The target is the glutaredoxin-like protein NrdH from Bacillaceae: MSKKIIVYTTNDCIECTMVKQVLTEEGIPFEVRDISVNHEYQKEVEKYGYLGVPVTIAGDKAVKGFTNELKEIIEMAKQEKLF

The starting binder is a nanobody (VHH): QVQLVETGGGLVQPGGSLRLSCTASGFTFSDYTMNWVRQAPGKGLEWLSRILPGIDLTKYADSVKGRFTISRDNAKNTLYLQMNSLQPDDTAVYFCARARISARTERYYIDSWGQGTQVTVSS

A model of the two together, with the target as the first chain:
């Protein structure tokens, strides 16, 4: 059983695009929440303690940006270690 | 001016190993997805591997998975390809390639190539 992954994004965001592409390449399903089209998504990002995007959510973990913390989420999802 | 310079090619016997290096200059190396691509004699380009910027997450073509290892050293602006268990079918010119992503199209494309280094696997 895999955890639902959510990626908060905005328009014309290269780093956001890199997050989405790596998740796609690794075969990890995710939901996109674009803060530029829905202000409530911006409030959700701020509730996690971040001021900007991309933010990737996997269960209780939240990761800002395209960093090695994101790699940990990716590897856990592929190996289903979040079970 | 973006430059990618491959070294480490040569002649090797079947079963042998080589380590290729690609030294980058003219751009912030750590910000880019880097690739290895090869071209065997009389054949088209074959993508082999890529390594992402900021995340040491790698991907390989099935033809080289388990035998080749891509790595990078951002402090040295250098990309590596460790090639083990080489066979005659691995004979090719090996290219280092930089990829860029477009936020508008959301597609990667290779925008810079090295001149390549020859690897020949022959008894």
């Amino acid at each position: 059983m895999s955890k639902k992954i959510i990626v908060y994004t905005t328009n014309d965001c290269i780093e956001c695009t890199m997050v989405k592409q790596v998740l796609t390449e690794e075969g990890i399903p995710f939901e996109v929440r674009d803060i530029s089209v829905n202000h409530e998504y911006q409030k959700e990002v701020e509730k996690y303690g971040y001021l900007g995007v991309p933010v990737t959510i996997a269960g209780d973990k939240a990761v800002k940006g395209f960093t090695n913390e994101l790699k940990e989420i990716i590897e856990m999802a592929k190996q289903e270690k979040l079970f | 001016q973006v430059q990618l310079v491959e070294t480490g090619g040569g002649l090797v016997q079947p079963g042998g190993s080589l380590r290729l290096s690609c030294t980058a200059s003219g751009f912030t190396f750590s910000d880019y997805t880097m690739n290895w691509v090869r071209q065997a004699p009389g054949k088209g380009l074959e993508w082999l591997s890529r390594i992402l910027p900021g995340i040491d997450l790698t991907k390989y073509a099935d033809s080289v998975k388990g035998r080749f290892t891509i790595s990078r050293d951002n402090a040295k602006n250098t990309l590596y390809l460790q090639m083990n268990s080489l066979q005659p079918d691995d004979t090719a010119v090996y290219f280092c390639a930089r990829a860029r992503i477009s936020a508008r199209t959301e597609r990667y494309y290779i925008d810079s190539w090295g001149q390549g280094t020859q690897v020949t696997v022959s008894s």

The site has a hydrophobic middle, formed by target M18, V22 and F66. Around it lie the target's acidic pair E25 and E26, a stretch from T67 to I74, and a patch comprising D12, I14, T17, K20 and Q21. Numbering is sequential along each chain and follows no antibody scheme.

In the binder's CDR2, L52, P53 and I55 gather around target F66, D56 hydrogen-bonds with target N68 and K71, and R50 forms salt bridges to the acidic pair. CDR3 covers the D12 to Q21 patch with I101, A103, E106 and Y108.

All structures and binding effects here are computed, so they are plausible estimates rather than measurements. Each variant makes one or more swaps in the incumbent, the best design so far, and is compared with it.

## Variant 1: G54D+L57P

G54D+L57P is expected to be a weaker binder than the starting design, which remains the incumbent. Binder G54 only grazes target F66, T67 and N68, while binder L57 rests against target E26 and I74. The variant has no reliable pose. Aspartate puts a charge near an aromatic ring and proline restricts the backbone, so either could be responsible.

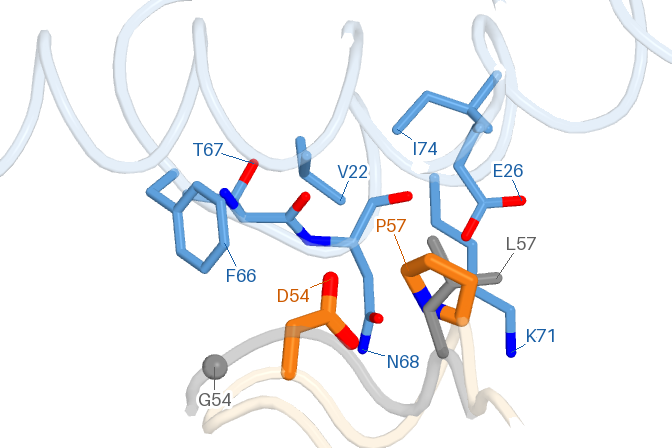
G54D+L57P laid onto the incumbent's pose near target E26, F66 and I74, with old side chains gray, new ones orange and target residues blue. Only one of the repeated predictions is pictured each time, with dashes for its possible hydrogen bonds; the text goes by what most predictions agree on, which may be fewer bonds.

## Variant 2: T33A+L52F

With T33A+L52F, a much stronger binder is expected, and both swaps carry forward. Binder F52 meets target V22 and F66 as leucine did, and its larger ring may fill that hydrophobic space better. Position 33, in CDR1, makes no steady contact before or after, but an indirect contribution cannot be excluded.

The neighbors adjust too. Binder K59 now lies against target E25 and forms a salt bridge with target E26. Binder P53 loses its packing against target M18 and F66, as does binder I55 against target L70.

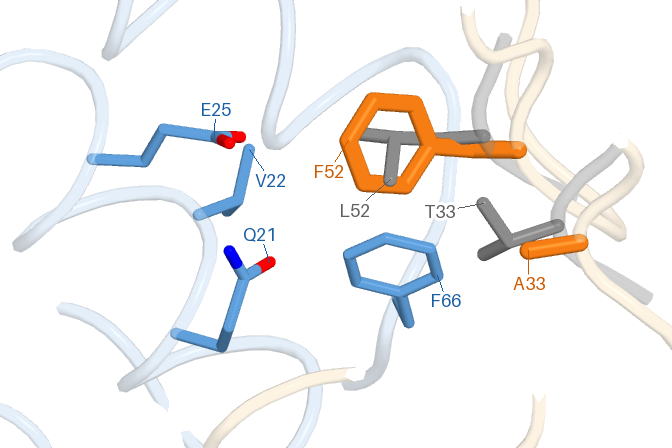
T33A+L52F with target Q21, V22, E25 and F66.

## Variant 3: I55V

I55V is expected to make a much weaker binder and is dropped. In the incumbent, I55 fits against target F66, T67 and K71. Valine keeps the branched shape but is one carbon shorter, and no dependable pose emerges. The extra reach of isoleucine probably matters.

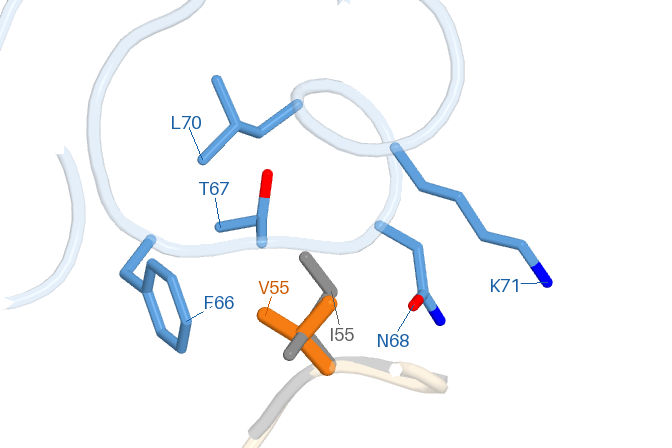
I55V beside target F66, T67 and K71.

## Variant 4: I55L

A much weaker binder is also expected from I55L, so isoleucine stays. Leucine offers target F66, T67 and K71 the same hydrophobic volume, yet the complex becomes uncertain. Because leucine branches one carbon farther from the backbone, the two swaps at this position suggest that both length and shape count.

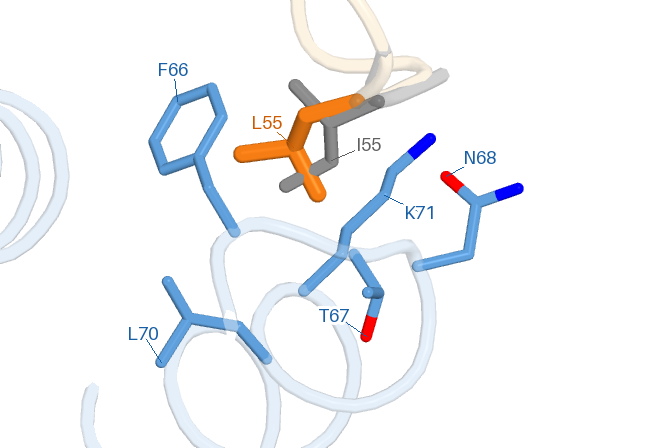
I55L with target F66, T67, L70 and K71.

## Variant 5: I101L

I101L gives what is expected to be a far weaker binder and is not kept. Binder I101, in CDR3, nestles against target T17, M18 and Q21 on a helix. Leucine cannot be placed with confidence. Isoleucine's branch close to the backbone may fit that surface better or help hold the loop's shape.

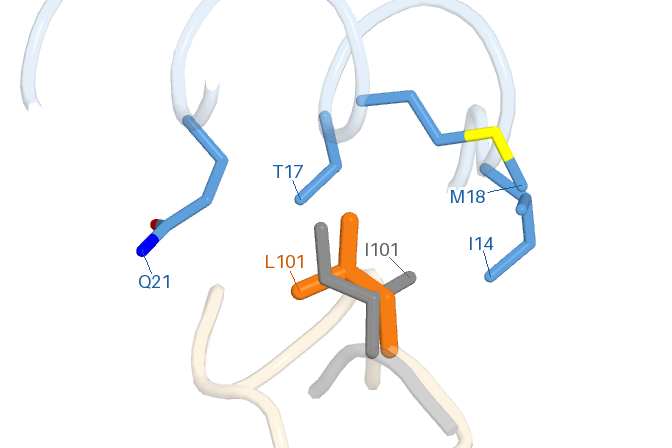
I101L against target I14, T17, M18 and Q21.

## Variant 6: Y108K

The expectation for Y108K is a much weaker binder, and the incumbent stands. Binder Y108 leans on target Q21, whereas the lysine variant has no trustworthy pose. A flexible, charged chain is probably a poor substitute for a broad ring, even with target E25 nearby.

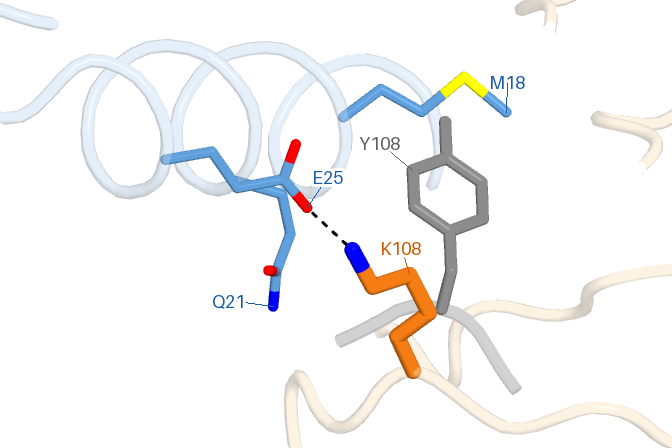
Y108K near target M18, Q21 and E25.

## Variant 7: D56L

D56L is expected to bind far more weakly and is set aside. In the incumbent, D56 makes backbone hydrogen bonds with target N68 and K71, plus a salt bridge to that lysine. Leucine is similar in shape but has neither charge nor side-chain oxygens. Its contacts are unresolved, though loss of a polar anchor is a likely explanation.

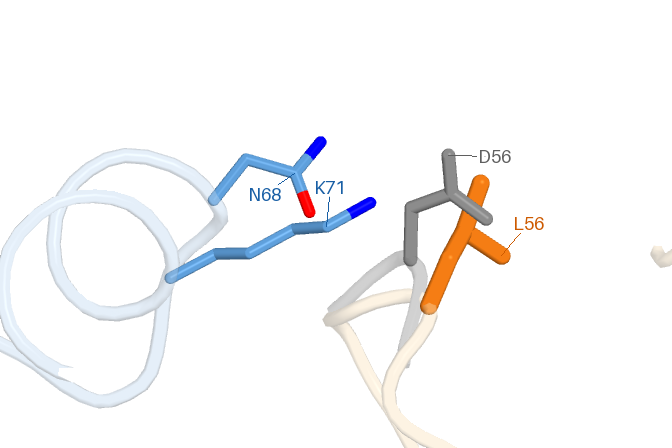
D56L with target N68 and K71.

## Variant 8: I101S

I101S yields a much weaker expected binder, so I101 is retained. Serine is small and polar, and removes most of the surface that isoleucine presents to target T17, M18 and Q21. No clear pose is found. Together with I101L, this suggests a need for hydrophobic bulk of a particular shape.

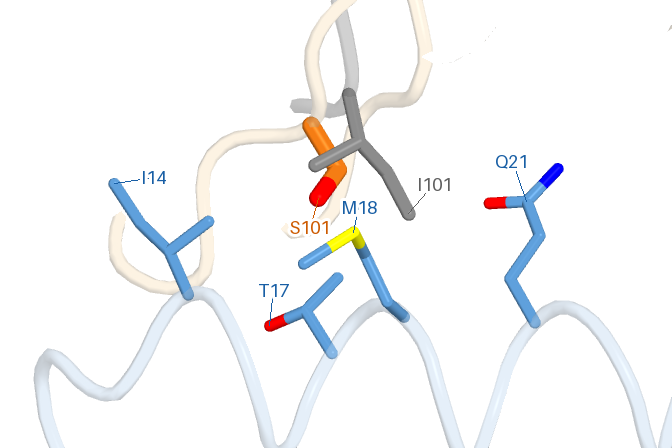
I101S beside target I14, T17, M18 and Q21.

## Variant 9: P53D+I55E

P53D+I55E is expected to be a far weaker binder, and neither swap is kept. Binder P53 only brushes target M18 and F66, while binder I55 sits against target F66, T67 and K71. The variant's placement is uncertain. Two carboxylates would presumably be costly to bury on this nonpolar patch, although losing I55 might be enough alone.

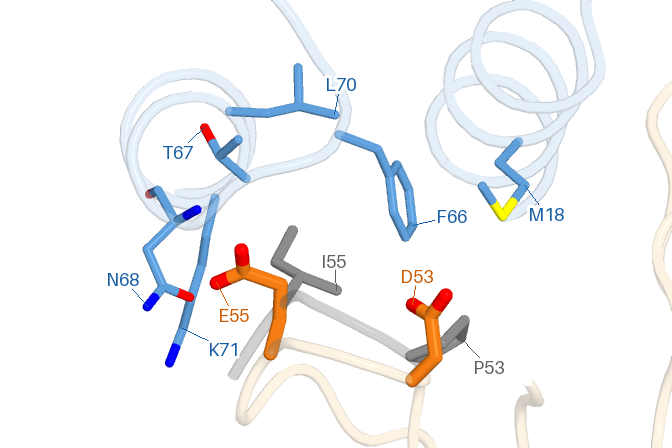
P53D+I55E laid onto the incumbent's pose, with target M18, F66, T67 and K71.

## Variant 10: K59T

From K59T, a much weaker binder is expected, and lysine stays. Binder K59 runs along target E25 and pairs its charge with target E26. Threonine is short and neutral, so it probably cannot do either job, and the prediction settles on no firm pose.

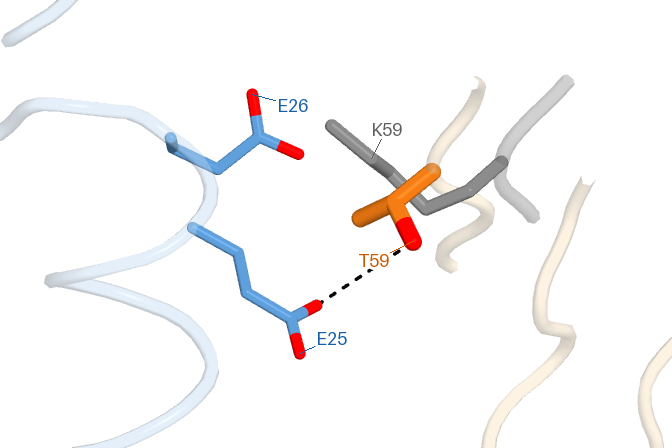
K59T facing target E25 and E26.

## Variant 11: Y108H

Y108H is expected to weaken binding greatly and is discarded. Histidine keeps an aromatic ring, but no reliable pose shows it reproducing tyrosine's contact with target Q21. Since lysine also fares badly, the position may need the larger, less polar ring of tyrosine.

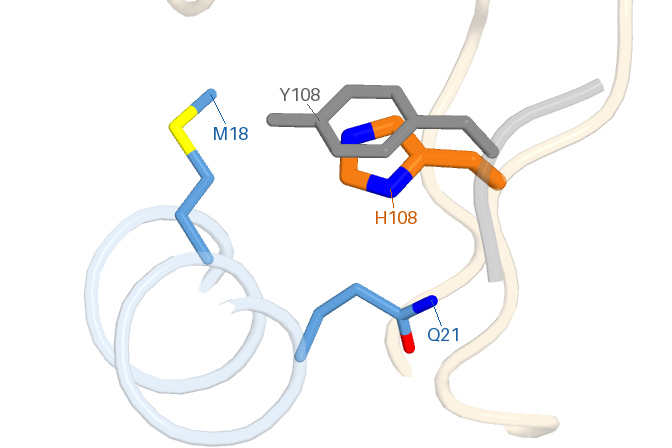
Y108H with target M18 and Q21.

## Variant 12: F52M+I55H

For F52M+I55H, the expected result is a much weaker binder, leaving the incumbent in place. Binder F52 and I55 both contact target F66, and the phenylalanine also reaches target V22. Methionine gives up the rigid ring and histidine adds polarity. The new contacts are unknown and the effects cannot be separated, though position 55 is already known to be sensitive.

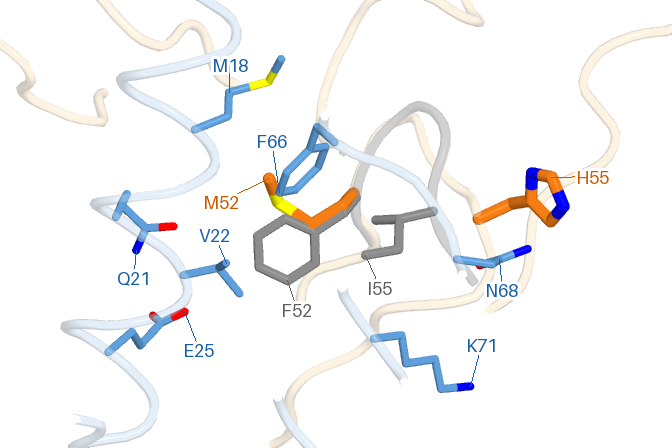
F52M+I55H laid onto the incumbent's pose near target V22, F66 and K71.

## Variant 13: D56G+L57I

D56G+L57I is expected to be a much weaker binder and goes no further. By now binder L57 only skims target V22 and I74, while binder D56 holds target N68 and K71. The variant has no convincing pose. Glycine removes the carboxylate and may loosen the loop, which fits the D56L result, but L57I could contribute too.

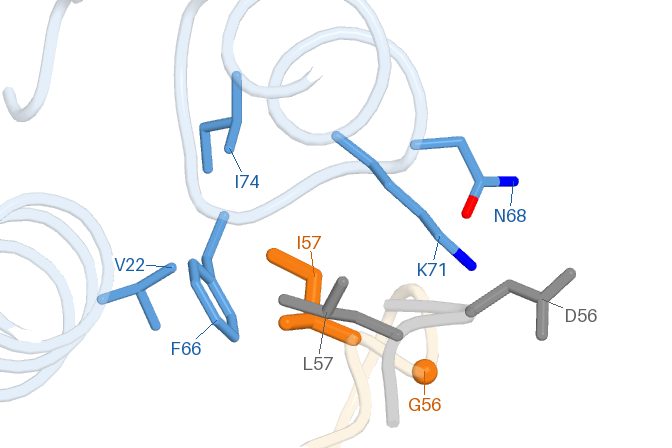
D56G+L57I with target V22, N68, K71 and I74.

## Variant 14: G54Y

G54Y is expected to be a stronger binder and becomes the incumbent. Glycine hardly reaches target F66, T67 and N68, whereas tyrosine lies against target M18 and F66. Binder P53 also regains its contact with target M18. The ring probably covers hydrophobic surface that glycine leaves open. Position 54 can therefore take a side chain, which suggests that losing glycine is not in itself the problem in variant 1.

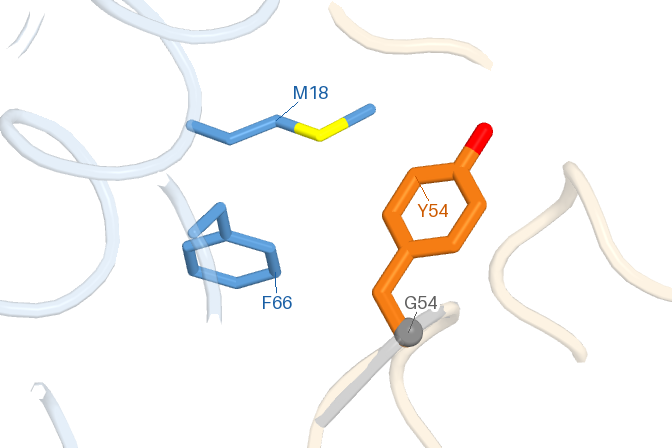
G54Y beside target M18 and F66.

## Variant 15: P53W+Y108Q

A far weaker binder is expected with P53W+Y108Q, and both swaps are dropped. Binder P53 touches target M18 and binder Y108 touches target Q21, but their replacements cannot be located reliably. Tryptophan may crowd a loop that already carries F52 and Y54, while glutamine removes a tyrosine that earlier swaps fail to replace.

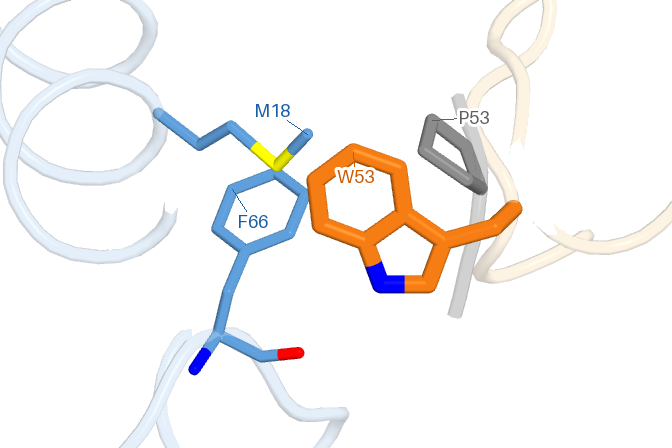
P53W laid onto the incumbent's pose, with target M18 and F66.

## Variant 16: I101D+S102N

I101D+S102N is expected to bind much more weakly, so the incumbent holds. Binder S102 has only a glancing contact with target T17, whereas binder I101 covers target T17, M18 and Q21. No secure pose results. A charge in place of that hydrophobic contact is the likelier cause, although S102N is not tested alone.

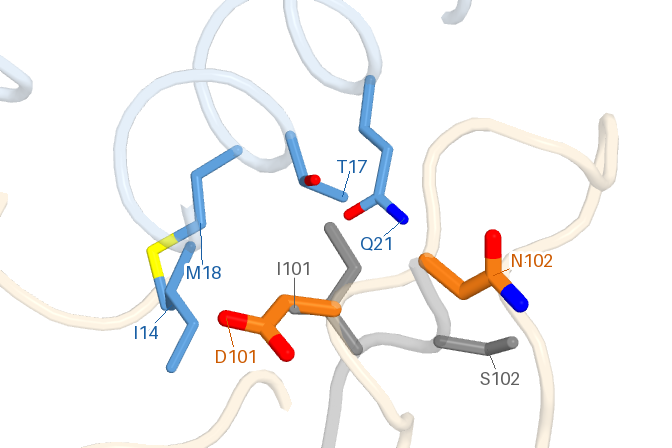
I101D+S102N near target I14, T17, M18 and Q21.

## Variant 17: I101S

I101S, now made in the incumbent carrying Y54, is again expected to be a much weaker binder and is rejected. Isoleucine's contacts with target T17, M18 and Q21 give way to an uncertain complex. The added packing in CDR2 apparently cannot make up for this loss in CDR3.

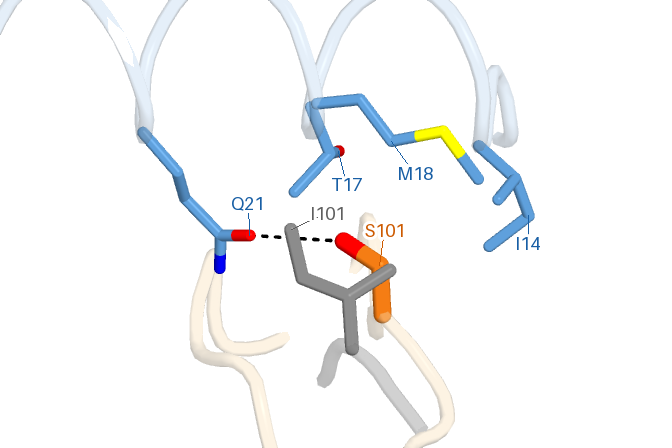
I101S with target I14, T17, M18 and Q21.

## Variant 18: A103L

With A103L, a stronger binder is expected, and the swap is kept. The incumbent's A103 scarcely reaches target T17. Leucine extends to target D12 and I14, which alanine contacts in the starting design. More nonpolar surface against target I14 plausibly explains the gain. Binder E106 stops packing against target K20 but keeps the salt bridge to it.

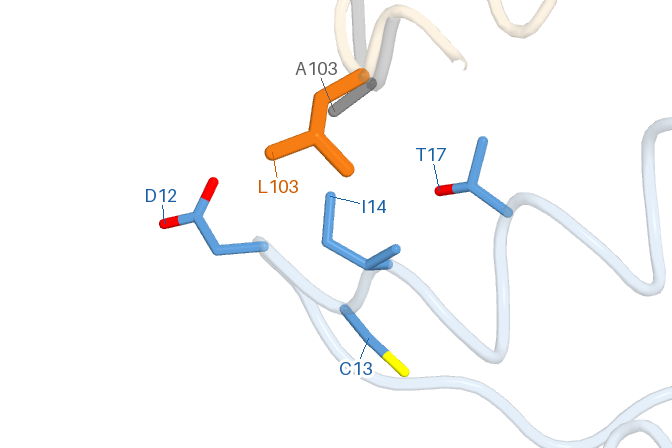
A103L beside target D12, C13, I14 and T17.

## What this target wants

The best design carries T33A+L52F+G54Y+A103L. Its interface is predicted with confidence, and it is expected to be a much stronger binder than the start.

Its sequence is: QVQLVETGGGLVQPGGSLRLSCTASGFTFSDYAMNWVRQAPGKGLEWLSRIFPYIDLTKYADSVKGRFTISRDNAKNTLYLQMNSLQPDDTAVYFCARARISLRTERYYIDSWGQGTQVTVSS

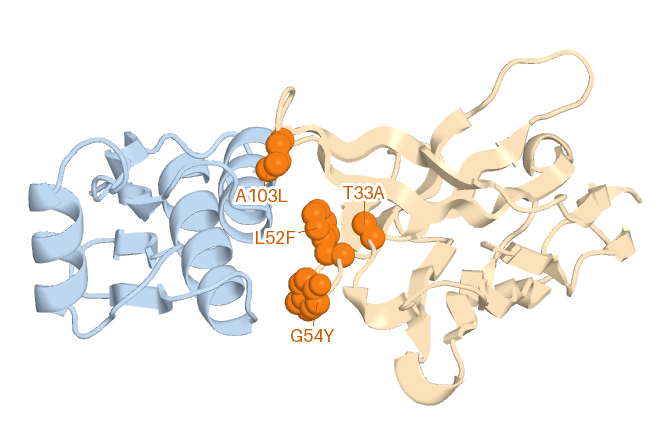
The final complex, with the target pale blue, the binder pale orange and the side chains of T33A+L52F+G54Y+A103L as orange spheres.

The predictions favor aromatic and hydrophobic cover over target M18, V22 and F66, supplied by binder F52, P53, Y54 and I55. The benefit of Y54 is seen in isolation, that of F52 only together with T33A. In CDR3, they favor isoleucine at 101 on the target helix, leucine at 103 against target I14, and tyrosine at 108 against target Q21.

Around this core, the modelled interface pairs opposite charges: binder R50 and K59 with target E25 and E26, binder D56 with target K71, and binder E106 with target K20. Swaps support the importance of D56 and K59, while R50 and E106 are untested.

The predictions disfavor removing the charges at binder positions 56 and 59, replacing Y108, or changing I55 or I101 even to close relatives. Acidic side chains near the hydrophobic patch also fare poorly, though they appear only in double swaps. The favored approach is to preserve the closely fitted residues and add nonpolar bulk where a small side chain, such as G54 or A103, falls short of the target.